Substitutions in a minibinder against a YCII-related domain-containing protein

The target is a YCII-related domain-containing protein, or possibly one domain of it: MRVTLRSTGRRSAPGSLAIMFVMELTYTAPVERVDALLDAHIEWLDAQYAAGVFLASGRKNPRDGGVILAAGVDRAEIERIAAADPFSVEGVCAYRITEFYATKTADGIAAYRETLPS

The starting design is a minibinder of 70 residues: SPRREQLSGLIPAQQGFIPQIQAKLARLLQAVKDGEDNAETRRQVDSTKRNLGIAGDRLAELKRERAAAQ

Predicted starting complex, target first:
């Protein structure tokens, strides 16, 4: 019987806790250069939403960058995804990526809740 | 199974994305019919079709994984 379980190397190891990520980007160029890339950046966001990796995102206030909430892949994959952002490719932002366990969540995102081992 | 329960929550979340992408695609295709047939609109159509495929493949993978989970 053919087993169709394809591991992309992008999932957490079996038996490990699921990790969520806060991906904070900060502009390193004038906002005019960032705005010129915005349509490409949104297309990149939409692909990751379609893949189920991005859960929420938005502009920071005051406007010096953005924040993305992500899950479902490992840190190496999150770093690859961030490197493929048109803002990264064109050198107009820097990312800071924080891993965390969502041990409490609102009911609407309970699927991402993680119980730490006793 | 904790993973089976997690997958049962993830599948409805992924299912909810597909109608949103379909609605965007329908709006773009209507725009083409209404005379907005240009390179930018065509690029958005192609990108949206691609994202619909990504979302569908992800949903199928989640369902296969749930079926295989203990």
């Amino acid at each position: 019987m053919r087993v169709t379980l394809r591991s992309t190397g992008r999932r957490s190891a079996p038996g490990s806790l699921a990790i969520m990520f806060v991906m904070e980007l900060t502009y390193t160029a004038p906002v005019e250069r960032v705005d010129a890339l915005l349509d490409a950046h949104i297309e990149w966001l939409d692909a990751q939403y379609a893949a189920g990796v991005f859960l929420a995102s938005g502009r920071k206030n005051p406007r010096d960058g953005g924040v993305i909430l992500a899950a479902g892949v490992d840190r190496a994959e999150i770093e690859r995804i961030a490197a493929a952002d048109p803002f990264s490719v064109e050198g107009v932002c820097a990312y800071r990526i924080t891993e965390f366990y969502a041990t409490k969540t609102a009911d609407g995102i309970a699927a991402y809740r993680e119980t730490l081992p006793s | 199974s904790p993973r089976r329960e997690q997958l049962s929550g993830l599948i409805p979340a992924q299912q909810g994305f597909i109608p949103q992408i379909q609605a965007k695609l329908a709006r773009l295709l209507q725009a083409v019919k209404d005379g907005e047939d240009n390179a930018e609109t065509r690029r958005q159509v192609d990108s949206t079709k691609r994202n619909l495929g990504i979302a569908g493949d992800r949903l199928a993978e989640l369902k296969r994984e749930r079926a295989a989970a203990q």

The site is mostly helical. It includes an acidic stretch (target D39, E43 and D46), a neighboring patch of largely small nonpolar residues (target A47, Y49, A50, A51 and G52), and a hydrophobic group from elsewhere in the chain (target L17, A111 and Y112). The binder faces it with two helices.

All structures and binding effects described here are computed predictions, not measurements. Each step makes one substitution in the working design, meaning the best design so far, and is compared with it.

Step 1. F17T replaces a phenylalanine in the binder's first helix that rests against target Y49. The variant ranks far worse, and the starting design is retained. No reliable bound arrangement emerges, so there are no new contacts to inspect. A short threonine probably cannot replace the contact between two aromatic rings, and the interface as it stands seems unable to spare it.

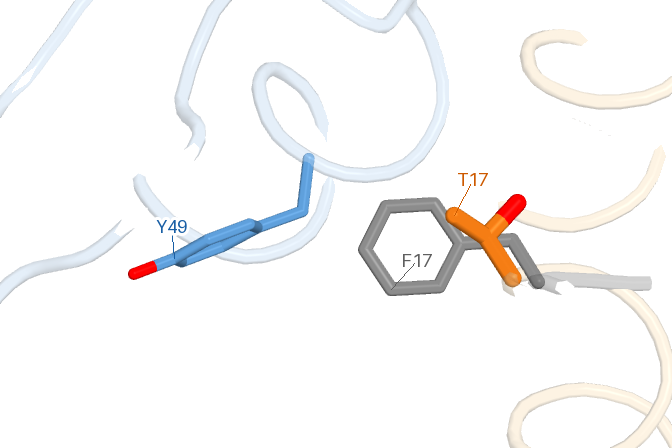
F17T near target Y49, with the variant overlaid on the earlier design's pose, the old side chain in gray, the new one in orange and the target residue in blue. Only one of the repeated predictions is pictured each time, with dashes for its possible hydrogen bonds; the text counts only contacts that most of the models share.

Step 2. R58V alters a second-helix arginine that lies against target A51 and hydrogen bonds to its backbone, while also sitting near the like charge of target R11. The predicted effect is strongly negative, so R58 stays. The variant cannot be placed on the target with confidence. Valine is short and its side chain cannot donate a hydrogen bond, and these losses likely outweigh any relief from repulsion.

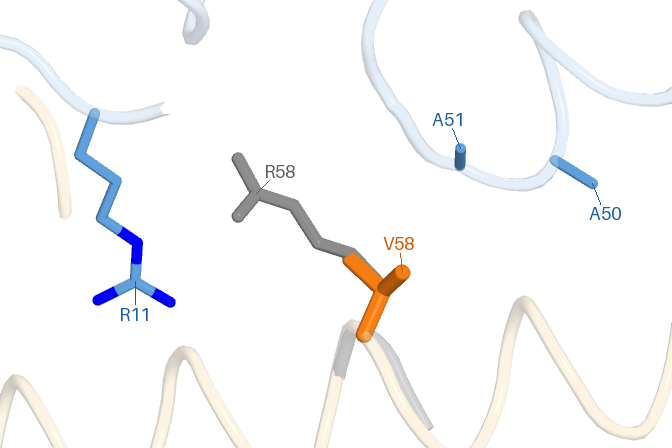
R58V overlaid on the earlier design's pose, with target R11, A50 and A51.

Step 3. S1Q changes the binder's first residue, which lies in a loop and has no lasting contact with the target. The ranking is about the same, and the working design keeps S1. Glutamine finds no regular partner either, presumably because this end of the chain is too far from the target.

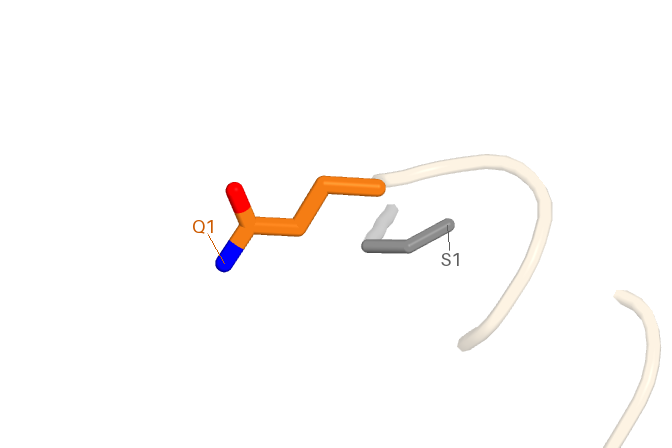
S1Q, with no target residue near enough to be drawn.

Step 4. E61Q removes the charge from a second-helix glutamate that only grazes target R11. Predicted binding is essentially unchanged, and the substitution is set aside. Q61 makes no persistent contact. Opposite charges can attract, but such a marginal pairing was probably contributing little.

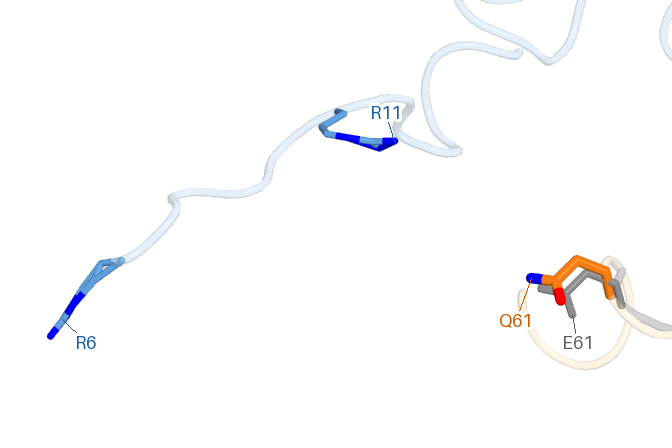
E61Q with target R6 and R11.

Step 5. E40R reverses the charge of a second-helix glutamate that sits close to target D39. The variant is predicted to bind far better and becomes the working design. R40 forms a salt bridge with target D39. The likely reason for the size of the gain is that one substitution does two jobs: it removes a repulsion between two carboxylates and puts an attraction in its place.

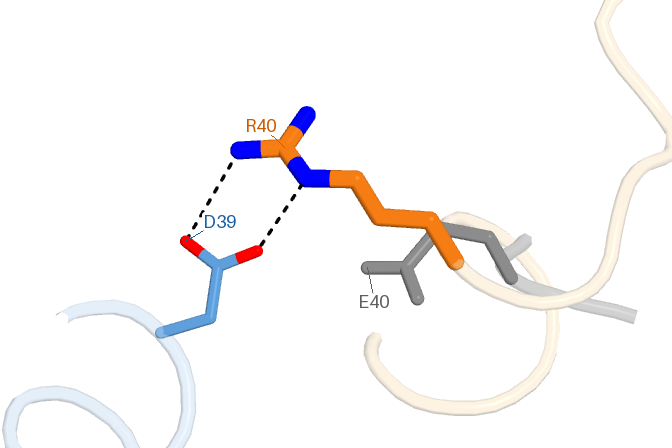
E40R beside target D39.

Step 6. Q6F, made in the design that now carries R40, replaces a first-helix glutamine that hydrogen bonds to the backbone of target A111. It ranks worse and is dropped. F6 only brushes target A13 and A111. A phenyl ring has no equivalent of glutamine's amide, and it apparently gains too little nonpolar contact to make up for the bond. Even a hydrophobic target residue can offer a polar partner through its backbone.

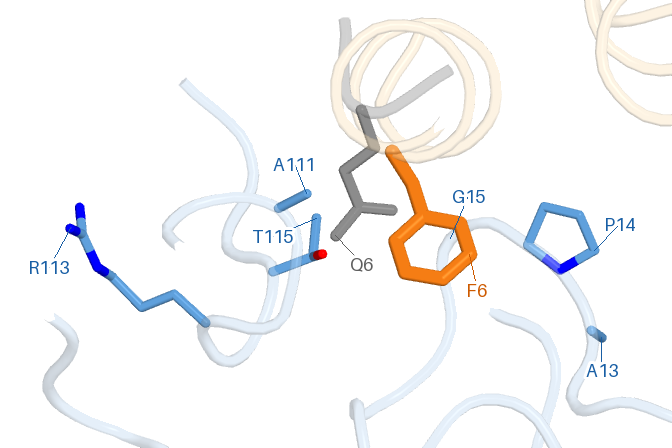
Q6F with target A13, P14, G15, A111, R113 and T115.

Step 7. S47R puts an arginine in place of a second-helix serine that sits against target E43. The predicted effect is strongly negative, and serine is kept. The modelled complex is too uncertain for its contacts to be read. Although the new charge complements the target's glutamate, a plausible explanation is that this closely fitted position has little room for a long side chain.

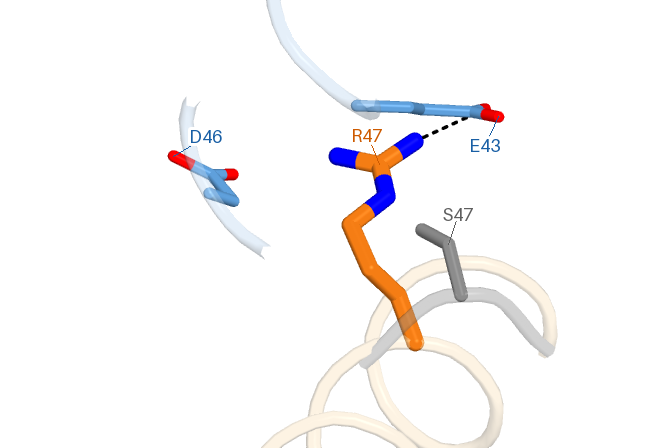
S47R with target E43 and D46.

Step 8. E61D shortens the binder's E61, which has no consistent target contact in the current working design. The two designs rank about level, so E61 remains. Aspartate does not engage the target either. Together with step 4, this suggests that modest changes of charge or length matter little here.

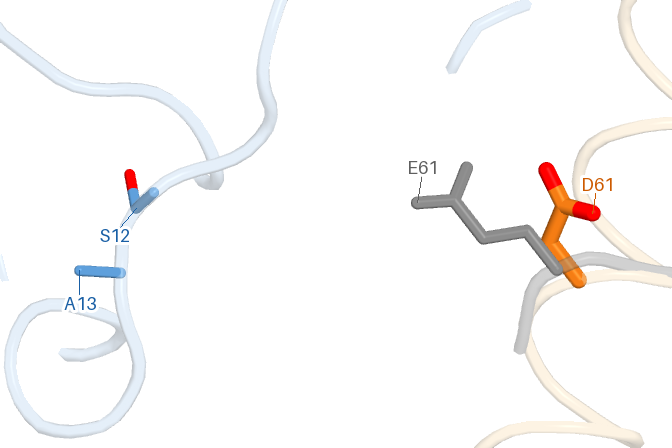
E61D with target S12 and A13.

Step 9. F17T is made again, now in the design with R40, where the binder's F17 only skims target Y49. This time it ranks better and is carried forward. T17 has no stable target contact, but others shift: binder I21 now rests on target A50, and binder R58 gains contact with target R11 while losing it with target G52. The only sequence difference from step 1 is E40R. Perhaps that salt bridge anchors the binder well enough to make the ring dispensable, and a smaller residue then lets the helices settle differently. The effect of a substitution can depend on the rest of the interface.

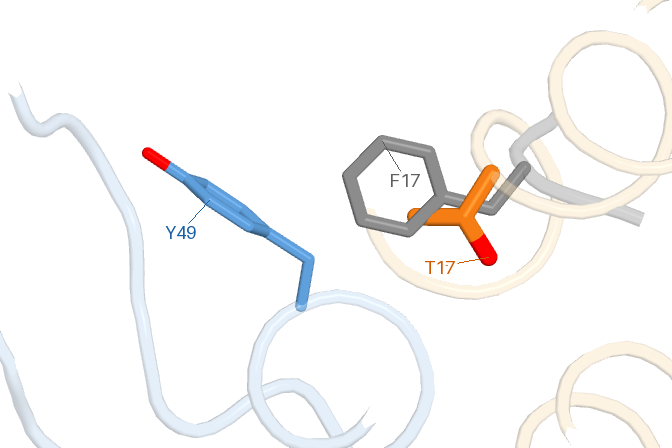
F17T beside target Y49.

Step 10. L10A trims a first-helix leucine that nestles against target A111 and Y112. The variant is predicted to bind far worse, and the working design, with R40 and T17, is unchanged. No dependable placement on the target is found. Leucine probably serves as a hydrophobic anchor, covering nonpolar surface that alanine's single methyl group cannot reach.

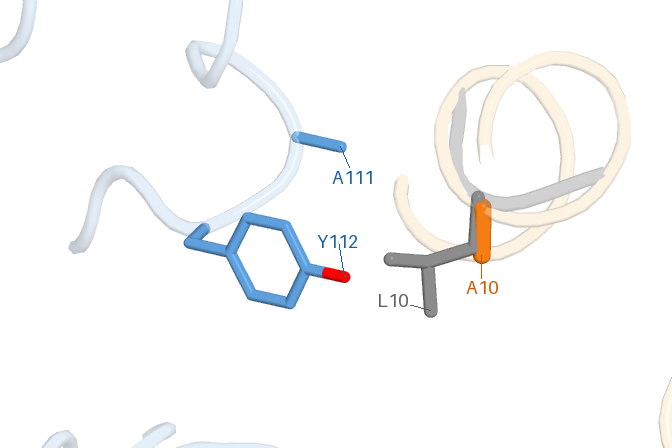
L10A overlaid on the earlier design's pose, with target A111 and Y112.

Step 11. A13L enlarges an alanine in the binder's first helix that has no regular contact with the target. The predicted effect is positive, and L13 joins the working design. The leucine lightly touches target G108 and Y112. Lying about one helical turn from binder L10, it may extend that hydrophobic patch, though such faint contacts do not fully explain the gain.

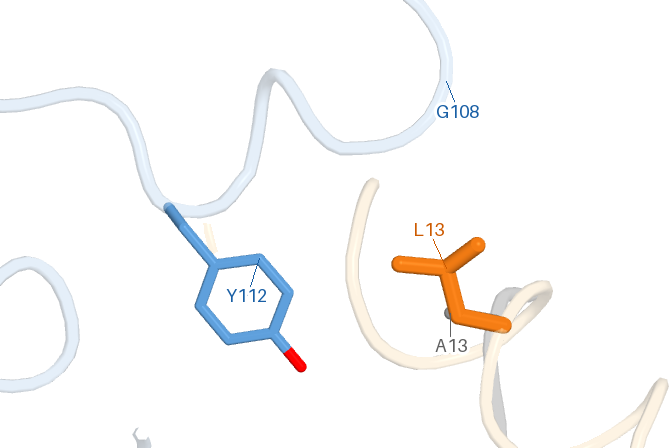
A13L with target G108 and Y112.

Step 12. R43Y replaces the binder's R43, a second-helix residue that forms a salt bridge with target E43. The variant ranks worse, so arginine stays. Y43 lies against the same glutamate, and several contacts appear elsewhere: binder K24 forms a salt bridge with target E43, binder S47 hydrogen bonds to it, and binder N51 meets target A47. These apparently do not repay the loss of the original charge pair. More contacts need not mean a better design.

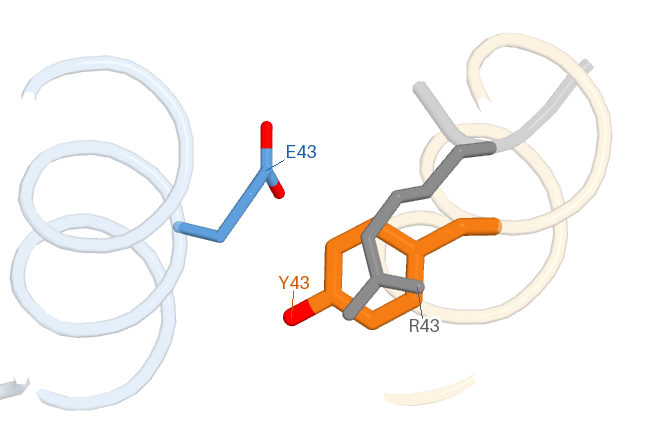
R43Y beside target E43.

Step 13. S47E returns to the binder serine that rests on target E43, this time with a glutamate. It ranks far worse and is discarded. E47 still presses against target E43, bringing two negative charges together, while binder L13 makes fuller contact with target Y112. Repulsion probably contributes, but arginine also fared badly here, so side-chain size may be the shared problem.

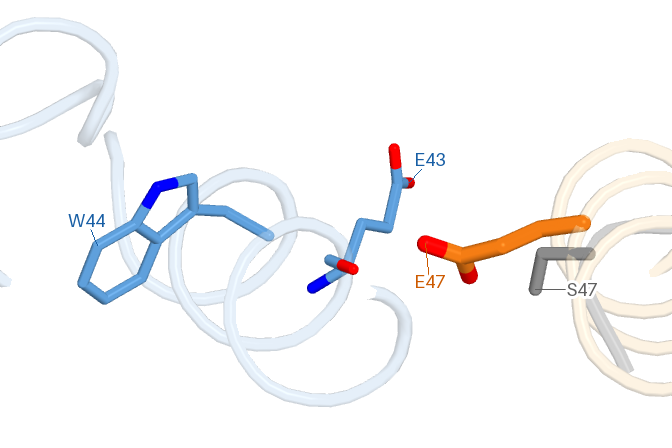
S47E with target E43 and W44.

Step 14. R3H changes an arginine near the start of the first helix that has only glancing contact with target G15 and L17. The predicted effect is neutral, and R3 is retained. H3 settles against target P14. One peripheral contact seems to have been exchanged for another of similar worth.

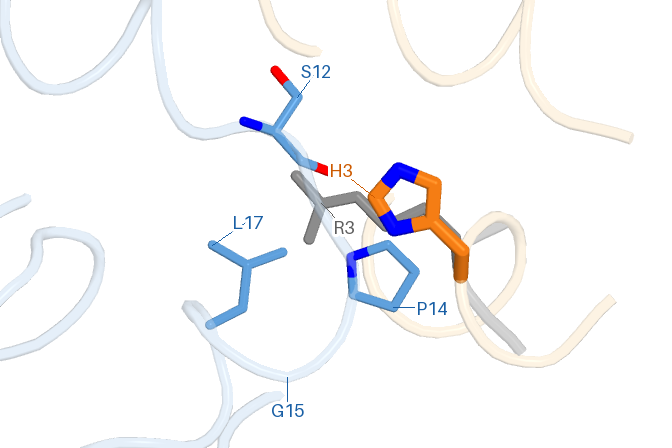
R3H with target S12, P14, G15 and L17.

Step 15. G9A adds a methyl group to a first-helix glycine that just reaches target A111. The ranking hardly moves, and the working design keeps G9. A9 makes fuller contact with target A111, and alanine generally suits a helix better than glycine does. Neither advantage appears large enough to matter here.

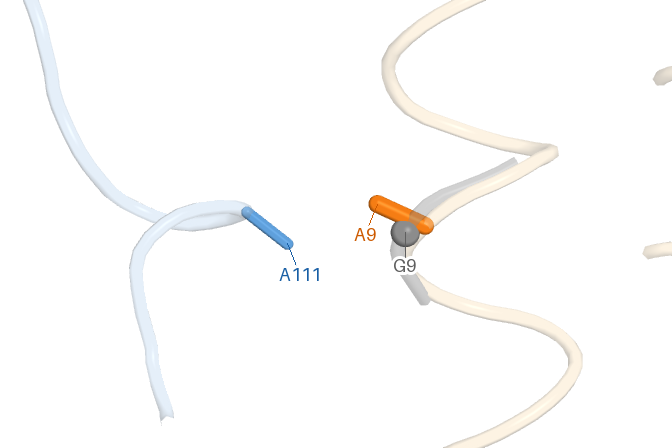
G9A beside target A111.

Step 16. K24E reverses the charge of a first-helix lysine that forms a salt bridge with target D46. The variant is predicted to bind worse and is not kept. E24 has no sustained contact with the target. The lost salt bridge is the likely cost, and a glutamate would be expected to turn away from this acidic surface.

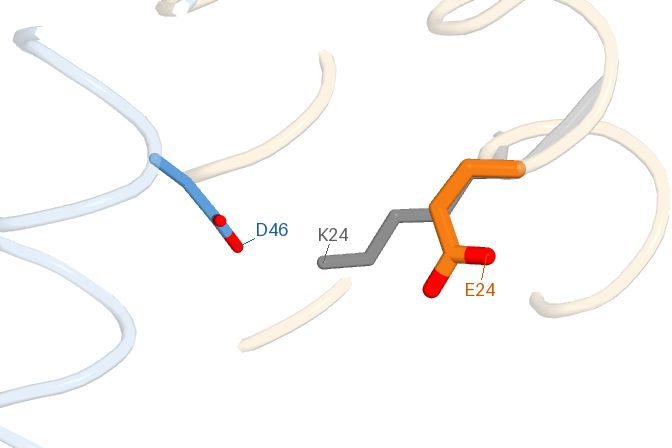
K24E beside target D46.

Step 17. N51R lengthens a second-helix asparagine that lies against target A50 and gives it a positive charge. The result ranks far worse, leaving N51 in place. The prediction does not settle on a trustworthy complex. Binder Q14, I21, I54 and A55 also gather around target A50, so an arginine may crowd a region where the two proteins approach closely.

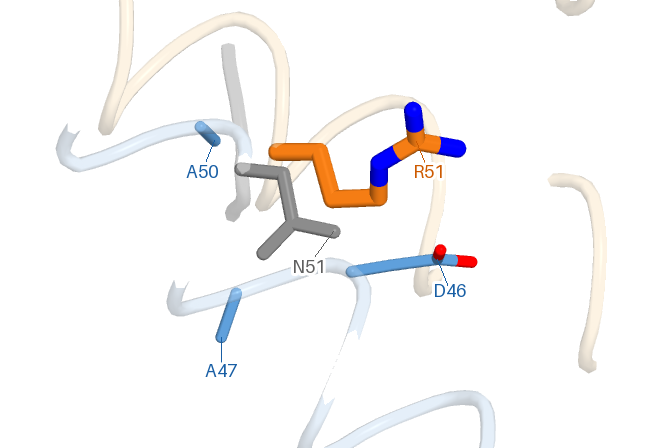
N51R with target D46, A47 and A50.

Step 18. S47R is repeated with T17 and L13 now present, and with the serine still resting on target E43. The predicted effect is again strongly negative, and S47 stays. This time the contacts can be read: R47 lies against target E43 and forms a salt bridge with it. Since long side chains of either charge rank far worse, bulk is the likelier cause, and even a complementary charge does not seem to compensate for it.

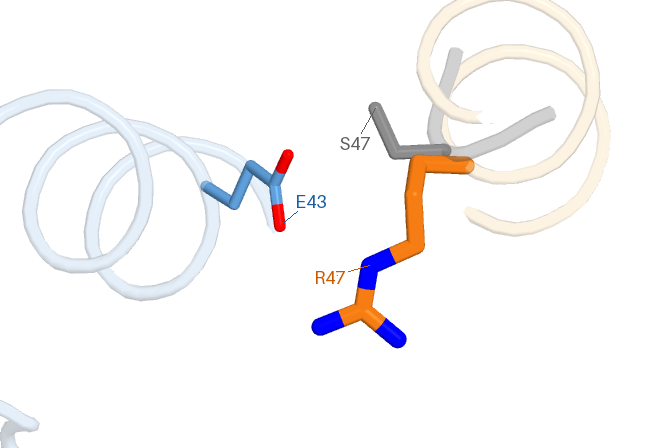
S47R beside target E43.

The best design overall is the one from step 11, which carries A13L, F17T and E40R: SPRREQLSGLIPLQQGTIPQIQAKLARLLQAVKDGEDNARTRRQVDSTKRNLGIAGDRLAELKRERAAAQ

It ranks far better than the starting design, and its interface is predicted with confidence.

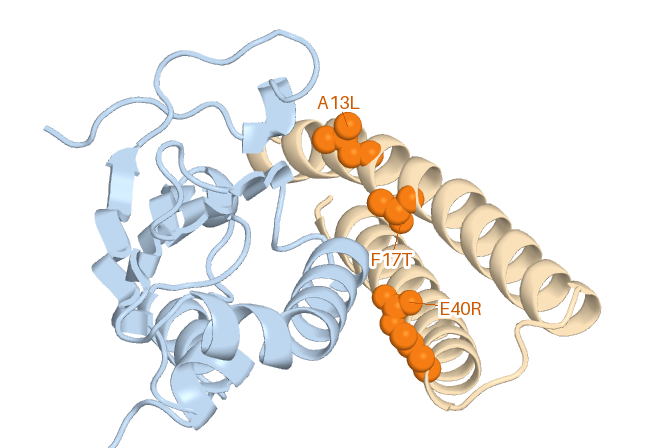
The whole final complex, with the target in pale blue, the binder in pale orange and the side chains that differ from the start as orange spheres.

Along the target's acidic stretch, the predictions favor long, positively charged binder side chains: R40 for target D39, R43 for target E43 and K24 for target D46. Glutamate at binder position 40 or 24, or tyrosine at 43, ranks below the basic residue. This preference does not extend to binder position 47, where the small serine is strongly favored over both arginine and glutamate.

Around target A50 and A51, the favored design fits closely through binder I21, N51, I54 and A55, with a hydrogen bond from Q14 to the backbone of target A50. Of these binder positions only 51 is varied, and arginine is to be avoided there. Binder R58 is strongly preferred to valine in the starting design, although it is not among the main contacts of the final one.

At target L17, A111 and Y112, the predictions favor a substantial hydrophobic side chain at binder position 10, leucine over alanine at 13, and a hydrogen-bonding glutamine over phenylalanine at 6. Threonine is favored over phenylalanine at binder position 17 only once R40 is present, and the substitutions tried at 1, 3, 9 and 61 make little difference. Overall, the predictions favor a binder that matches the acidic stretch with positive charge, keeps its leucine anchor and backbone hydrogen bonds, and avoids long charged side chains at positions 47 and 51.